A binder to this site on a bacterial DUF5060 domain-containing protein faced a mixed chemical problem. Hydrophobic side chains on the strands lay beside acidic residues and exposed backbone in the loops, so covering the nonpolar surface also meant finding partners for polar groups.

Target sequence: MSWDKERIAQLQLPDPADDDPHPRLLLEGEGIHAGQGFTALFPDGWHEITLEIAWEPEGPGCWYISTPGFKGVCPVGLFVKV

Starting antibody Fv: VH: QVQLQQSGAELSKPGASVKMSCKASGYNFTIYLMHWIKQRPGQGLEWIGYIIANIDLIEYNQNFKDKATLTADKSSSTAYMELSSLTSEDSAVYYCARSEGEDDYWGQGTTLTVSS VL: DIQLTQSPSSLAVSAGDNVTMSCKSSQSLLLSIFGNIYFAWYQQKPGQSPKLLIYWVSNRASGVPDRFTGSGSGTDFTLTISRVQVEDLAIYYCHQANKGYTFGGGTKLEIK

In silico complex, binder last:
């Protein structure tokens, strides 16, 4: 069994002081990509989700969960399996 | 198969402390929520808190912050709960439980009796 | 703090009956910041640990017969058991995880 290598990490925004107009969510310091899947922790346990970015005509986009049943959930701060 | 095996019944005196255990098998318990729940005789269920051992994330019911301490030993796949300053109100069955979406797994319960 | 109040506290029915029990939340359970209404029902048979029956208001847990139906929204939630069987003798608890984790006081179901 290799489950002792499983880890949990948190989706985070980069520091606002970085002044990035189109910030990516970070996972362990690495930017994530639109359409990327994660197994994320919710109050009732782990669920599989897909993240997307909604771009606005002006200003930064919004990262969101595109998975049915999780519409409107902000992904910032979610714990994910890595 | 997932199993949660709890330690045996405890008989304690008021003012003492007790530490009970919940040994997990069949899965990597360190990355899942491990809940602790209290059930007094003839009464309902009361959530105490949870721990995620991998990241030492612990959340307590406010009513239990000064009563319960949750810990875990990753090498033995065992979660622990310590109850302090025992009173007769602490006499109950205590469950550990793992919740996972459409499935849940519960230990068999540990009965604590605090004799006056 | 969200409180859950179940009614009735107990009831007794004949096998084959349909039963309905309710759970009222002290606050409306809107979509949580985690995207769902984390409202559940648990069954605890005599001498056993609790077992999940319904999650997310109306989804049946693994292995739960379709005679168990959850419904509701806002502050009012219902568990319905159709064609009750002798094996359904248990205490039923509602539960929420929208804010903290809270159980209701339970409804005891007896079969005549």
């Amino acid at each position: 069994m290799s489950w002792d290598k499983e880890r949990i990490a948190q989706l985070q925004l980069p520091d606002p002081a970085d002044d990035d107009p189109h910030p990516r969510l970070l996972l362990e310091g690495e930017g994530i990509h639109a359409g990327q899947g994660f197994t994320a922790l919710f109050p009732d346990g782990w669920h599989e989700i897909t993240l997307e970015i909604a771009w606005e005509p002006e200003g930064p986009g919004c990262w969101y969960i595109s998975t049915p049943g999780f519409k409107g959930v902000c992904p910032v701060g979610l714990f994910v399996k890595v | 198969q997932v199993q949660l095996q709890q330690s045996g019944a405890e008989l304690s005196k008021p003012g003492a402390s007790v530490k009970m255990s919940c040994k997990a098998s069949g899965y990597n318990f360190t990355i899942y929520l491990m809940h602790w729940i209290k059930q007094r005789p003839g009464q309902g269920l009361e959530w105490i808190g949870y721990i995620i051992a991998n990241i030492d994330l612990i959340e307590y019911n406010q009513n239990f912050k000064d009563k319960a301490t949750l810990t875990a030993d990753k090498s033995s796949s065992t979660a622990y709960m310590e109850l302090s300053s025992l009173t007769s109100e602490d006499s109950a069955v205590y469950y550990c439980a793992r919740s996972e979406g459409e499935d849940d797994y519960w230990g068999q319960g540990t009965t604590l009796t605090v004799s006056s | 703090d969200i409180q859950l109040t179940q009614s009735p506290s107990s009831l007794a029915v004949s096998a084959g009956d349909n039963v309905t029990m309710s759970c009222k939340s002290s606050q409306s359970l809107l979509l949580s910041i985690f995207g769902n209404i984390y409202f559940a029902w648990y069954q605890q048979k005599p001498g056993q640990s609790p077992k999940l029956l319904i999650y997310w208001v109306s989804n049946r847990a693994s292995g739960v017969p379709d005679r168990f139906t959850g419904s509701g929204s806002g502050t009012d939630f219902t568990l319905t058991i159709s064609r009750v069987q002798v094996e359904d003798l248990a205490i039923y608890y509602c539960h929420q995880a929208n804010k903290g984790y809270t159980f209701g006081g339970g409804t005891k179901l007896e079969i005549k």

All structures and binding outcomes here were computational predictions, with no experimental measurement behind them. Residues are numbered sequentially along each chain, and antibody residues are labelled VH or VL. Each step was compared with the parent sequence, the best design up to that point.

## Step 1: VH 31 and 54

Introducing VH Ile31→Tyr/Asn54→Phe was a large setback for predicted binding. In the parent sequence, VH Ile31 in CDR-H1 packed against target Glu6, Ile8 and Lys81, while VH Asn54 in CDR-H2 hydrogen-bonded to the backbone of target Ile8. The variant could not be placed reliably. Its rings may have been too bulky, but neither could be blamed individually.

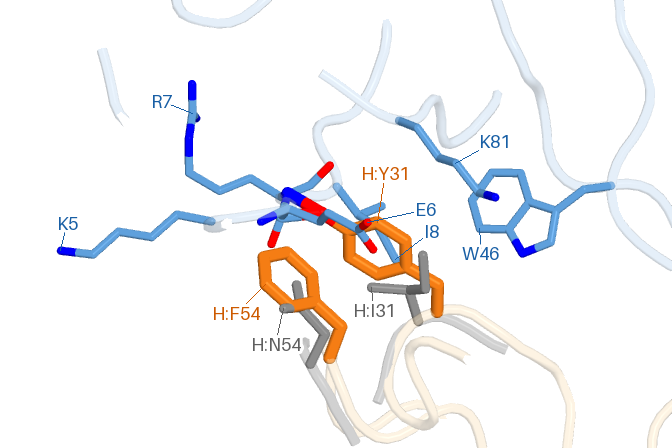
VH Ile31→Tyr/Asn54→Phe near target Glu6, Ile8 and Lys81, with old side chains gray, new ones orange and target residues blue. Each close-up shows one of several predicted models, with close polar atoms joined by dashes; the text follows the consensus of the predictions, so the two can differ.

## Step 2: VH 33 and VL 34

Against the parent sequence, VH Leu33→Asn/VL Phe34→Tyr was predicted to bind more weakly. VH Leu33 had rested on target Leu41, which asparagine only grazed. In CDR-L1, VL Tyr34 kept phenylalanine's contacts with target Phe42 and Pro43 but lost Leu78. Both edits added polarity against hydrophobic surface, a plausible cause.

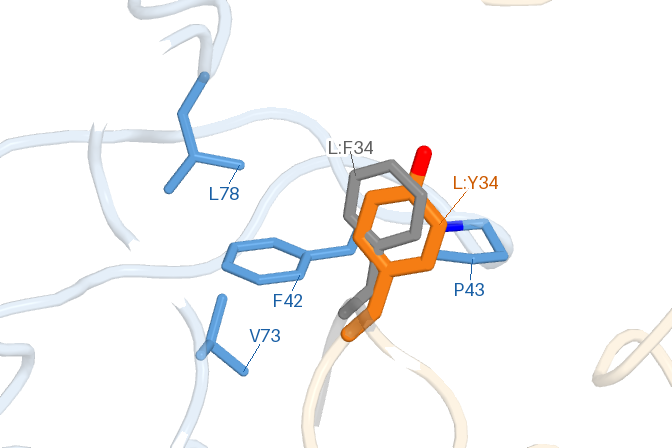
VL Phe34→Tyr beside target Phe42, Pro43 and Leu78.

## Step 3: VH 28 and 57

The VH Asn28→Tyr/Leu57→Glu variant was a far weaker binder in the prediction. VH Asn28 had hydrogen-bonded to target Glu6 and the backbone of Trp3, and VH Leu57 had brushed target Phe79. No dependable pose emerged, so losing the amide and placing a charge near an aromatic ring both remained possible explanations.

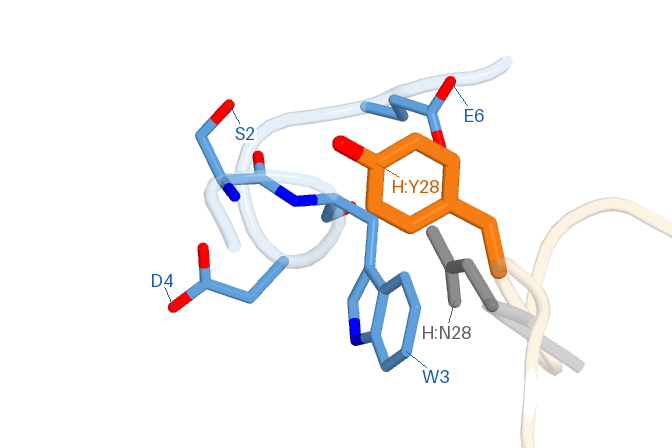
VH Asn28→Tyr near target Trp3 and Glu6, with the variant laid onto the earlier design's pose.

## Step 4: VH 31 and 33

Introducing VH Ile31→Leu/Leu33→Phe improved predicted binding. VH Leu31 traded target Lys81 for Arg7 while keeping Glu6, Ile8 and a backbone hydrogen bond to Trp46. VH Phe33 extended the contact with target Leu41 onto Pro43 and Gly45, and VH Asn54 also reached target Arg7. A flat ring probably suited this loop, where glycine leaves backbone accessible. Both edits entered the parent sequence.

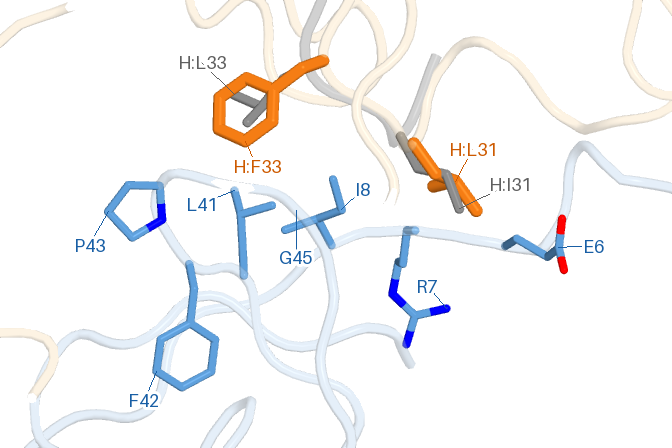
VH Ile31→Leu/Leu33→Phe with target Glu6, Arg7, Ile8, Leu41, Pro43 and Gly45.

## Step 5: VH 31 and VL 34

Compared with the new parent sequence, VH Leu31→Tyr/VL Phe34→Ala was modelled to bind much more weakly. The edits replaced the leucine lying along target Glu6 to Ile8 and removed the ring covering target Phe42, Pro43 and Leu78. As in step 1, a variant with VH Tyr31 had no trustworthy pose, hinting at crowding, though the missing VL ring could also account for it.

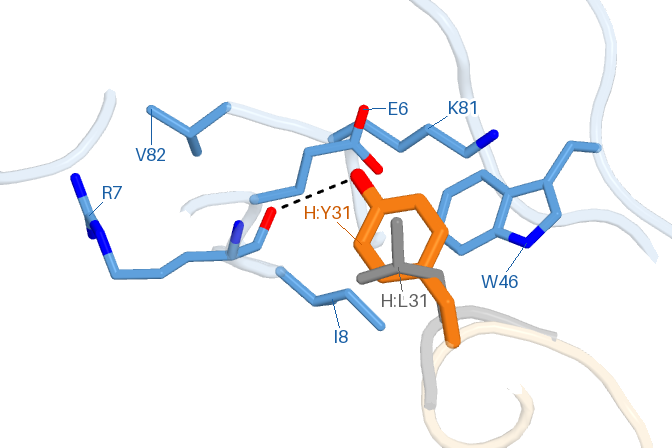
VH Leu31→Tyr near target Glu6, Arg7, Ile8 and Trp46.

## Step 6: VH 31 and 54

The VH Leu31→Ile/Asn54→Gly variant was about equal to the parent sequence in predicted binding and was not kept. VH Ile31 regained target Lys81, whereas glycine gave up asparagine's packing and its hydrogen bonds to the target's Glu6 and Ile8 backbone. VH Asn28 shifted its bond with target Glu6 from side chain to backbone. VH Asn54 therefore seemed dispensable, unless these changes offset its loss.

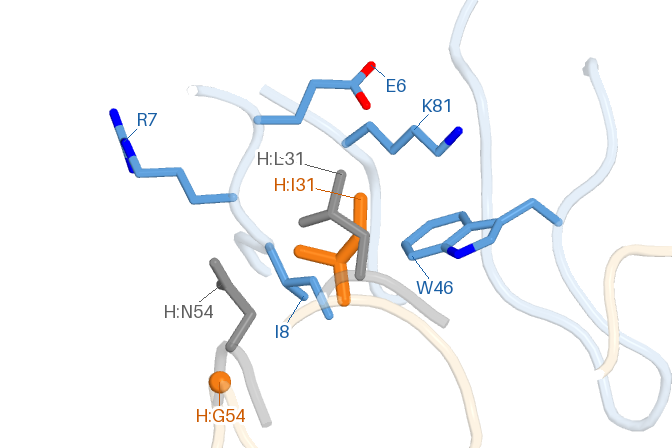
VH Leu31→Ile/Asn54→Gly beside target Glu6, Arg7, Ile8 and Lys81.

## Step 7: VH 28 and 31

Introducing VH Asn28→Gln/Leu31→Thr sharply reduced predicted binding. VH Gln28 merely packed against target Glu6, losing Trp3 and asparagine's hydrogen bonds. VH Thr31 formed a hydrogen bond to target Glu6 but lost Arg7, and VH Asn54's contacts loosened too. Glutamine's extra methylene may have carried the amide out of position.

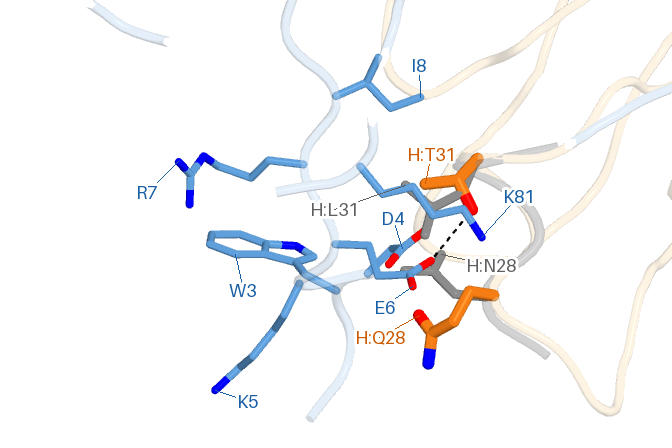
VH Asn28→Gln/Leu31→Thr with target Trp3, Glu6, Arg7 and Ile8.

## Step 8: VH 99 and VL 56

Relative to the parent sequence, VH Ser99→Gly/VL Trp56→Val was expected to bind less tightly. VH Ser99 in CDR-H3 lost its hydrogen bond to the backbone of target Asp44. VL Trp56 in CDR-L2 had bonded to that aspartate and packed against target His47 and Phe70. Valine, with neither the indole's donor nor its breadth, barely reached the target.

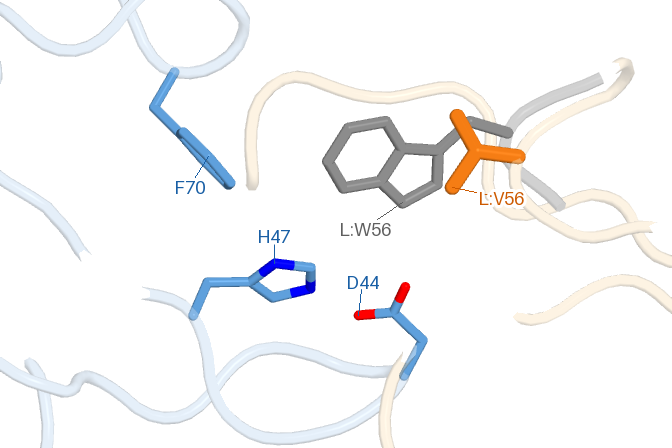
VL Trp56→Val near target Asp44, His47 and Phe70.

## Step 9: VH 32 and 33

The VH Tyr32→Phe/Phe33→Met variant was a weaker predicted binder than the parent sequence. VH Phe32 still lay against target Trp46 but lacked the hydroxyl that had bonded to Lys81. Flexible VH Met33 only skimmed target Leu41 through Gly45, where the ring had packed. Either loss could have mattered.

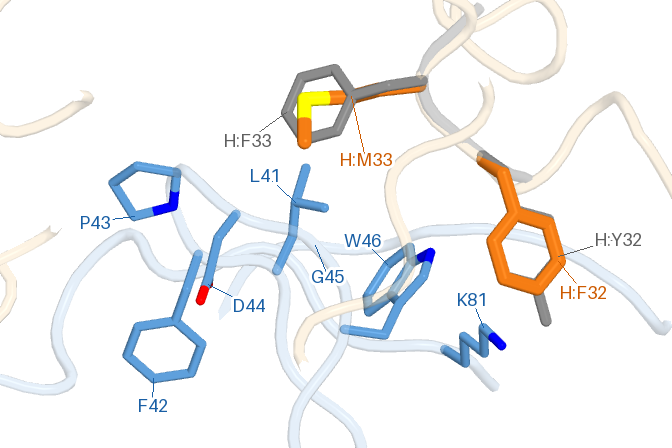
VH Tyr32→Phe/Phe33→Met with target Leu41, Pro43, Gly45, Trp46 and Lys81.

## Step 10: VH 99 and 101

Introducing VH Ser99→Leu/Gly101→His was a gain for predicted binding. VH His101 preserved glycine's backbone hydrogen bond with target Asp44, added packing against Asp44 and His47, and hydrogen-bonded to His47. VH Leu99 gave up serine's bond and made little contact. An imidazole able both to pack and to bond seemed the likelier contributor, although it was not tested alone. Both edits were carried forward.

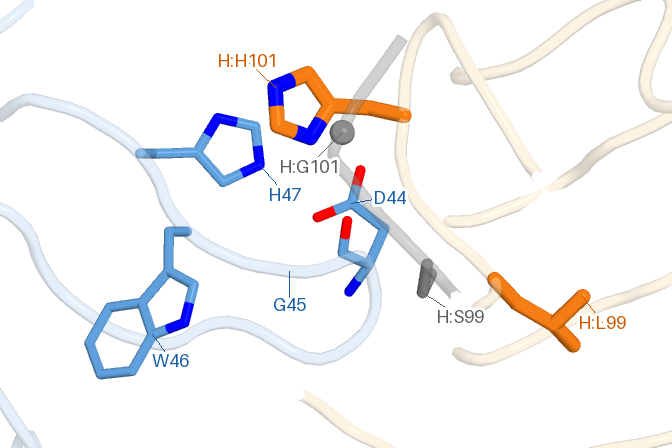
VH Ser99→Leu/Gly101→His beside target Asp44 and His47.

## Step 11: VH 52 and VL 33

Set against this updated parent sequence, VH Ile52→Phe/VL Ile33→Tyr was computed to bind more weakly. VH Phe52 packed against target Ile8 and Leu41, which isoleucine had only approached, while VL Tyr33 stayed peripheral near target Val73. However, VH Leu31 lost target Arg7 and Ile8, and VH Phe33 lost target Gly45. The new ring apparently displaced its neighbours.

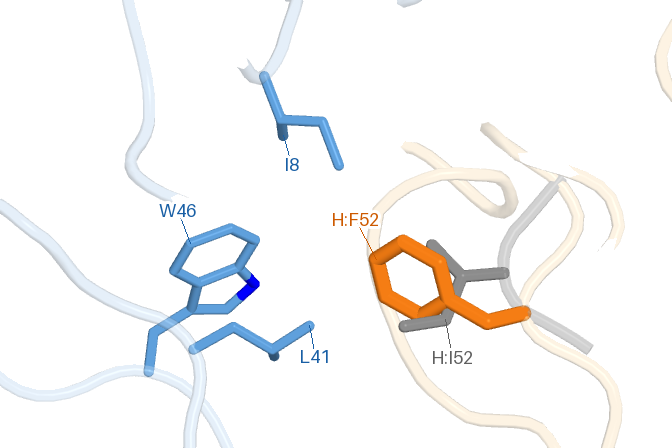
VH Ile52→Phe near target Ile8, Leu41 and Trp46.

## Step 12: VH 30 and 52

The VH Thr30→Lys/Ile52→Phe variant was also a weaker binder in the prediction. VH Thr30 had grazed target Ile8, and lysine did no more near target Asp4 and Glu6, despite its complementary charge. VH Phe52 again packed against target Ile8 and Leu41, and VH Leu31 and Phe33 lost the same contacts as before, strengthening the case for crowding.

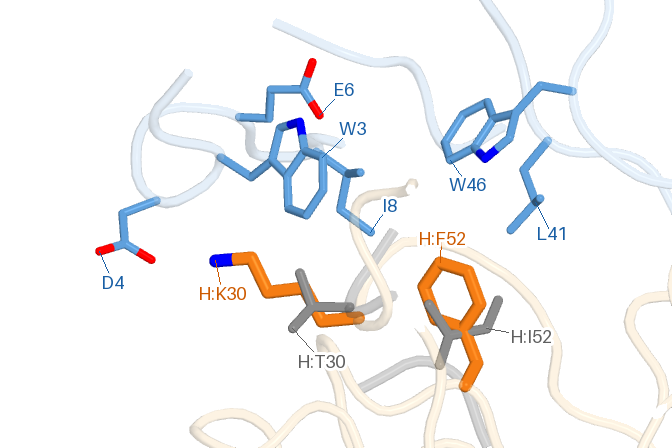
VH Thr30→Lys/Ile52→Phe with target Asp4, Glu6, Ile8 and Leu41.

## Step 13: VH 54 and VL 33

Introducing VH Asn54→Asp/VL Ile33→Tyr was roughly neutral for predicted binding, and the parent sequence stood. VH Asp54 still packed against target Arg7 and Ile8 and bonded to the Ile8 backbone, though both it and VH Asn28 lost hydrogen bonds to target Glu6. VL Tyr33 again made only glancing contact. Its apparent tolerance here pointed further to VH Phe52 as the problem in step 11.

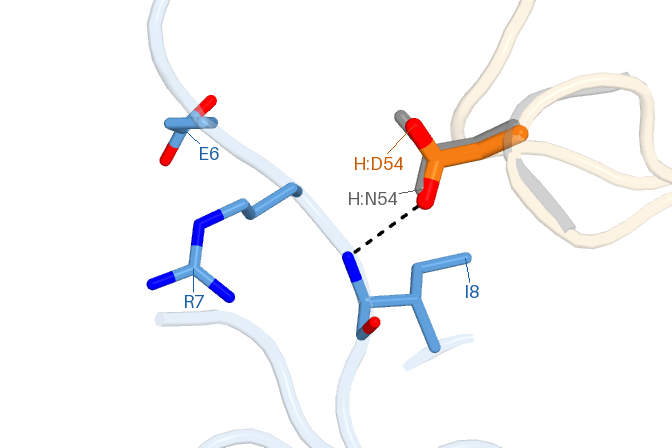
VH Asn54→Asp beside target Glu6, Arg7 and Ile8.

## Step 14: VH 30 and VL 36

Versus the parent sequence, VH Thr30→Leu/VL Asn36→Asp was predicted to bind less well. VH Leu30, like threonine, scarcely met target Ile8, and VL Asp36 lost asparagine's faint contact with target Gly69. Elsewhere, VL Phe34 slipped off target Pro43 and Leu78 while VH gained contacts with target Leu41, Trp46 and Lys81. The edited residues' own contacts did not explain the decline.

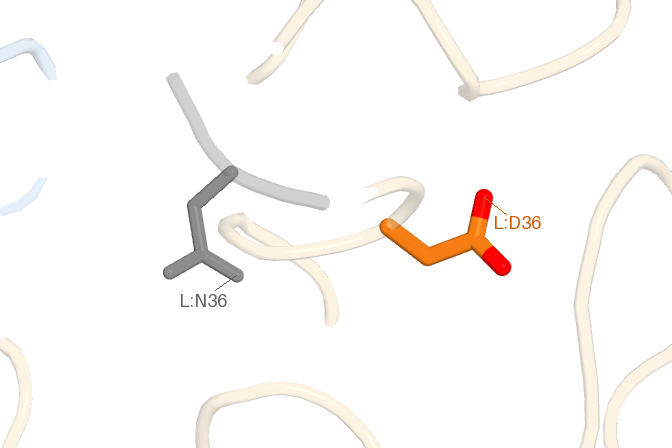
VL Asn36→Asp, with the old binder laid onto the new pose and no target residue close enough to draw.

## Step 15: VH 32 and VL 34

The VH Tyr32→Val/VL Phe34→His variant was a much weaker predicted binder. VH Val32 hardly reached target Trp46 and could not replace tyrosine's hydrogen bond to Lys81. VL His34 kept target Phe42 and Pro43 but lost Leu78, as tyrosine had, suggesting that this patch preferred a fully nonpolar ring.

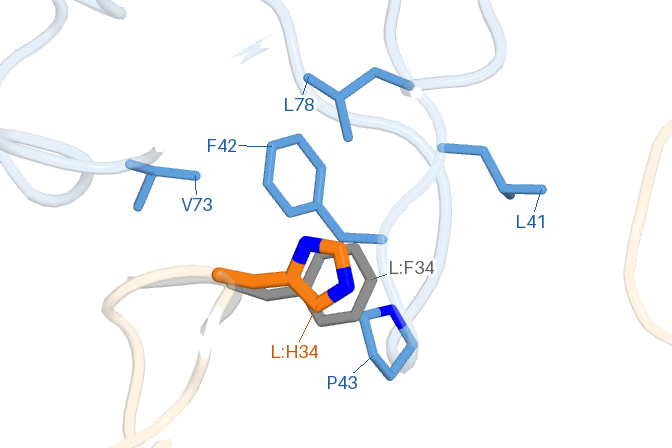
VL Phe34→His near target Phe42, Pro43 and Leu78.

## Step 16: VH 28 and 100

Introducing VH Asn28→Trp/Glu100→Asn was a major setback for predicted binding. VH Trp28 packed against target Ser2, Trp3 and Glu6 but made none of asparagine's hydrogen bonds. VH Asn100, like glutamate, only skirted target Asp44 to Trp46. Packing at VH 28 probably could not replace a well-placed amide.

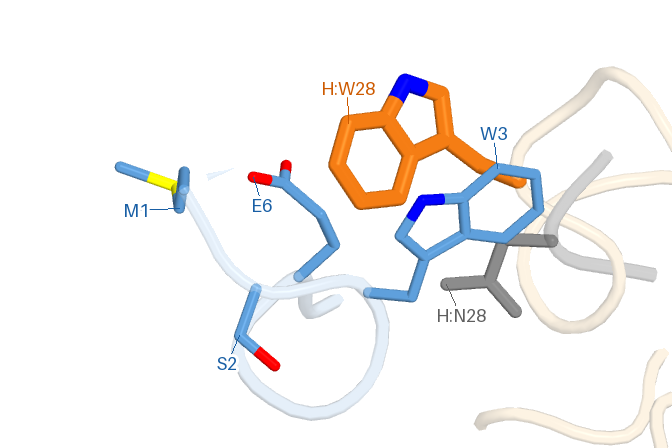
VH Asn28→Trp with target Ser2, Trp3 and Glu6.

## What the predictions favor

The best design came from step 10 and carried VH Ile31→Leu/Leu33→Phe/Ser99→Leu/Gly101→His. It was predicted to bind far better than the start, with moderate confidence in the modelled interface.

Final sequence: VH: QVQLQQSGAELSKPGASVKMSCKASGYNFTLYFMHWIKQRPGQGLEWIGYIIANIDLIEYNQNFKDKATLTADKSSSTAYMELSSLTSEDSAVYYCARLEHEDDYWGQGTTLTVSS VL: DIQLTQSPSSLAVSAGDNVTMSCKSSQSLLLSIFGNIYFAWYQQKPGQSPKLLIYWVSNRASGVPDRFTGSGSGTDFTLTISRVQVEDLAIYYCHQANKGYTFGGGTKLEIK

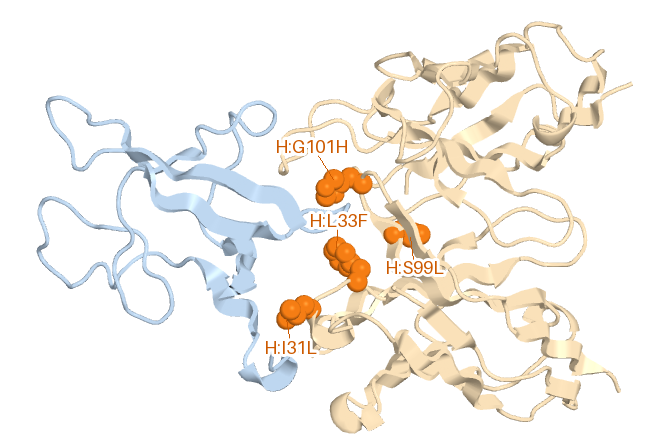
The whole final complex, with the target pale blue, the binder pale orange and side chains that differ from the start as orange spheres.

Although edits were only tested in pairs, the predictions favored a consistent chemistry. Along target Trp3 to Ile8, they favored a short amide at VH 28 and leucine or isoleucine at VH 31. Target Trp46 and Lys81 suited the ring and hydroxyl of VH Tyr32. The hydrophobic patch around target Leu41 to Pro43 suited phenylalanine at VH 33 and VL 34, while target Asp44 and His47 suited rings that also hydrogen-bond, VH His101 and VL Trp56. VH Ile55, VL Tyr38 and VL Tyr101 made further contacts but went untested.

VH 54 and VL 33 appeared tolerant of some change. The predictions argued against enlarging VH 28, placing aromatic bulk at VH 31 or 52, shrinking the contacting rings, or adding polarity at VH 33 and VL 34.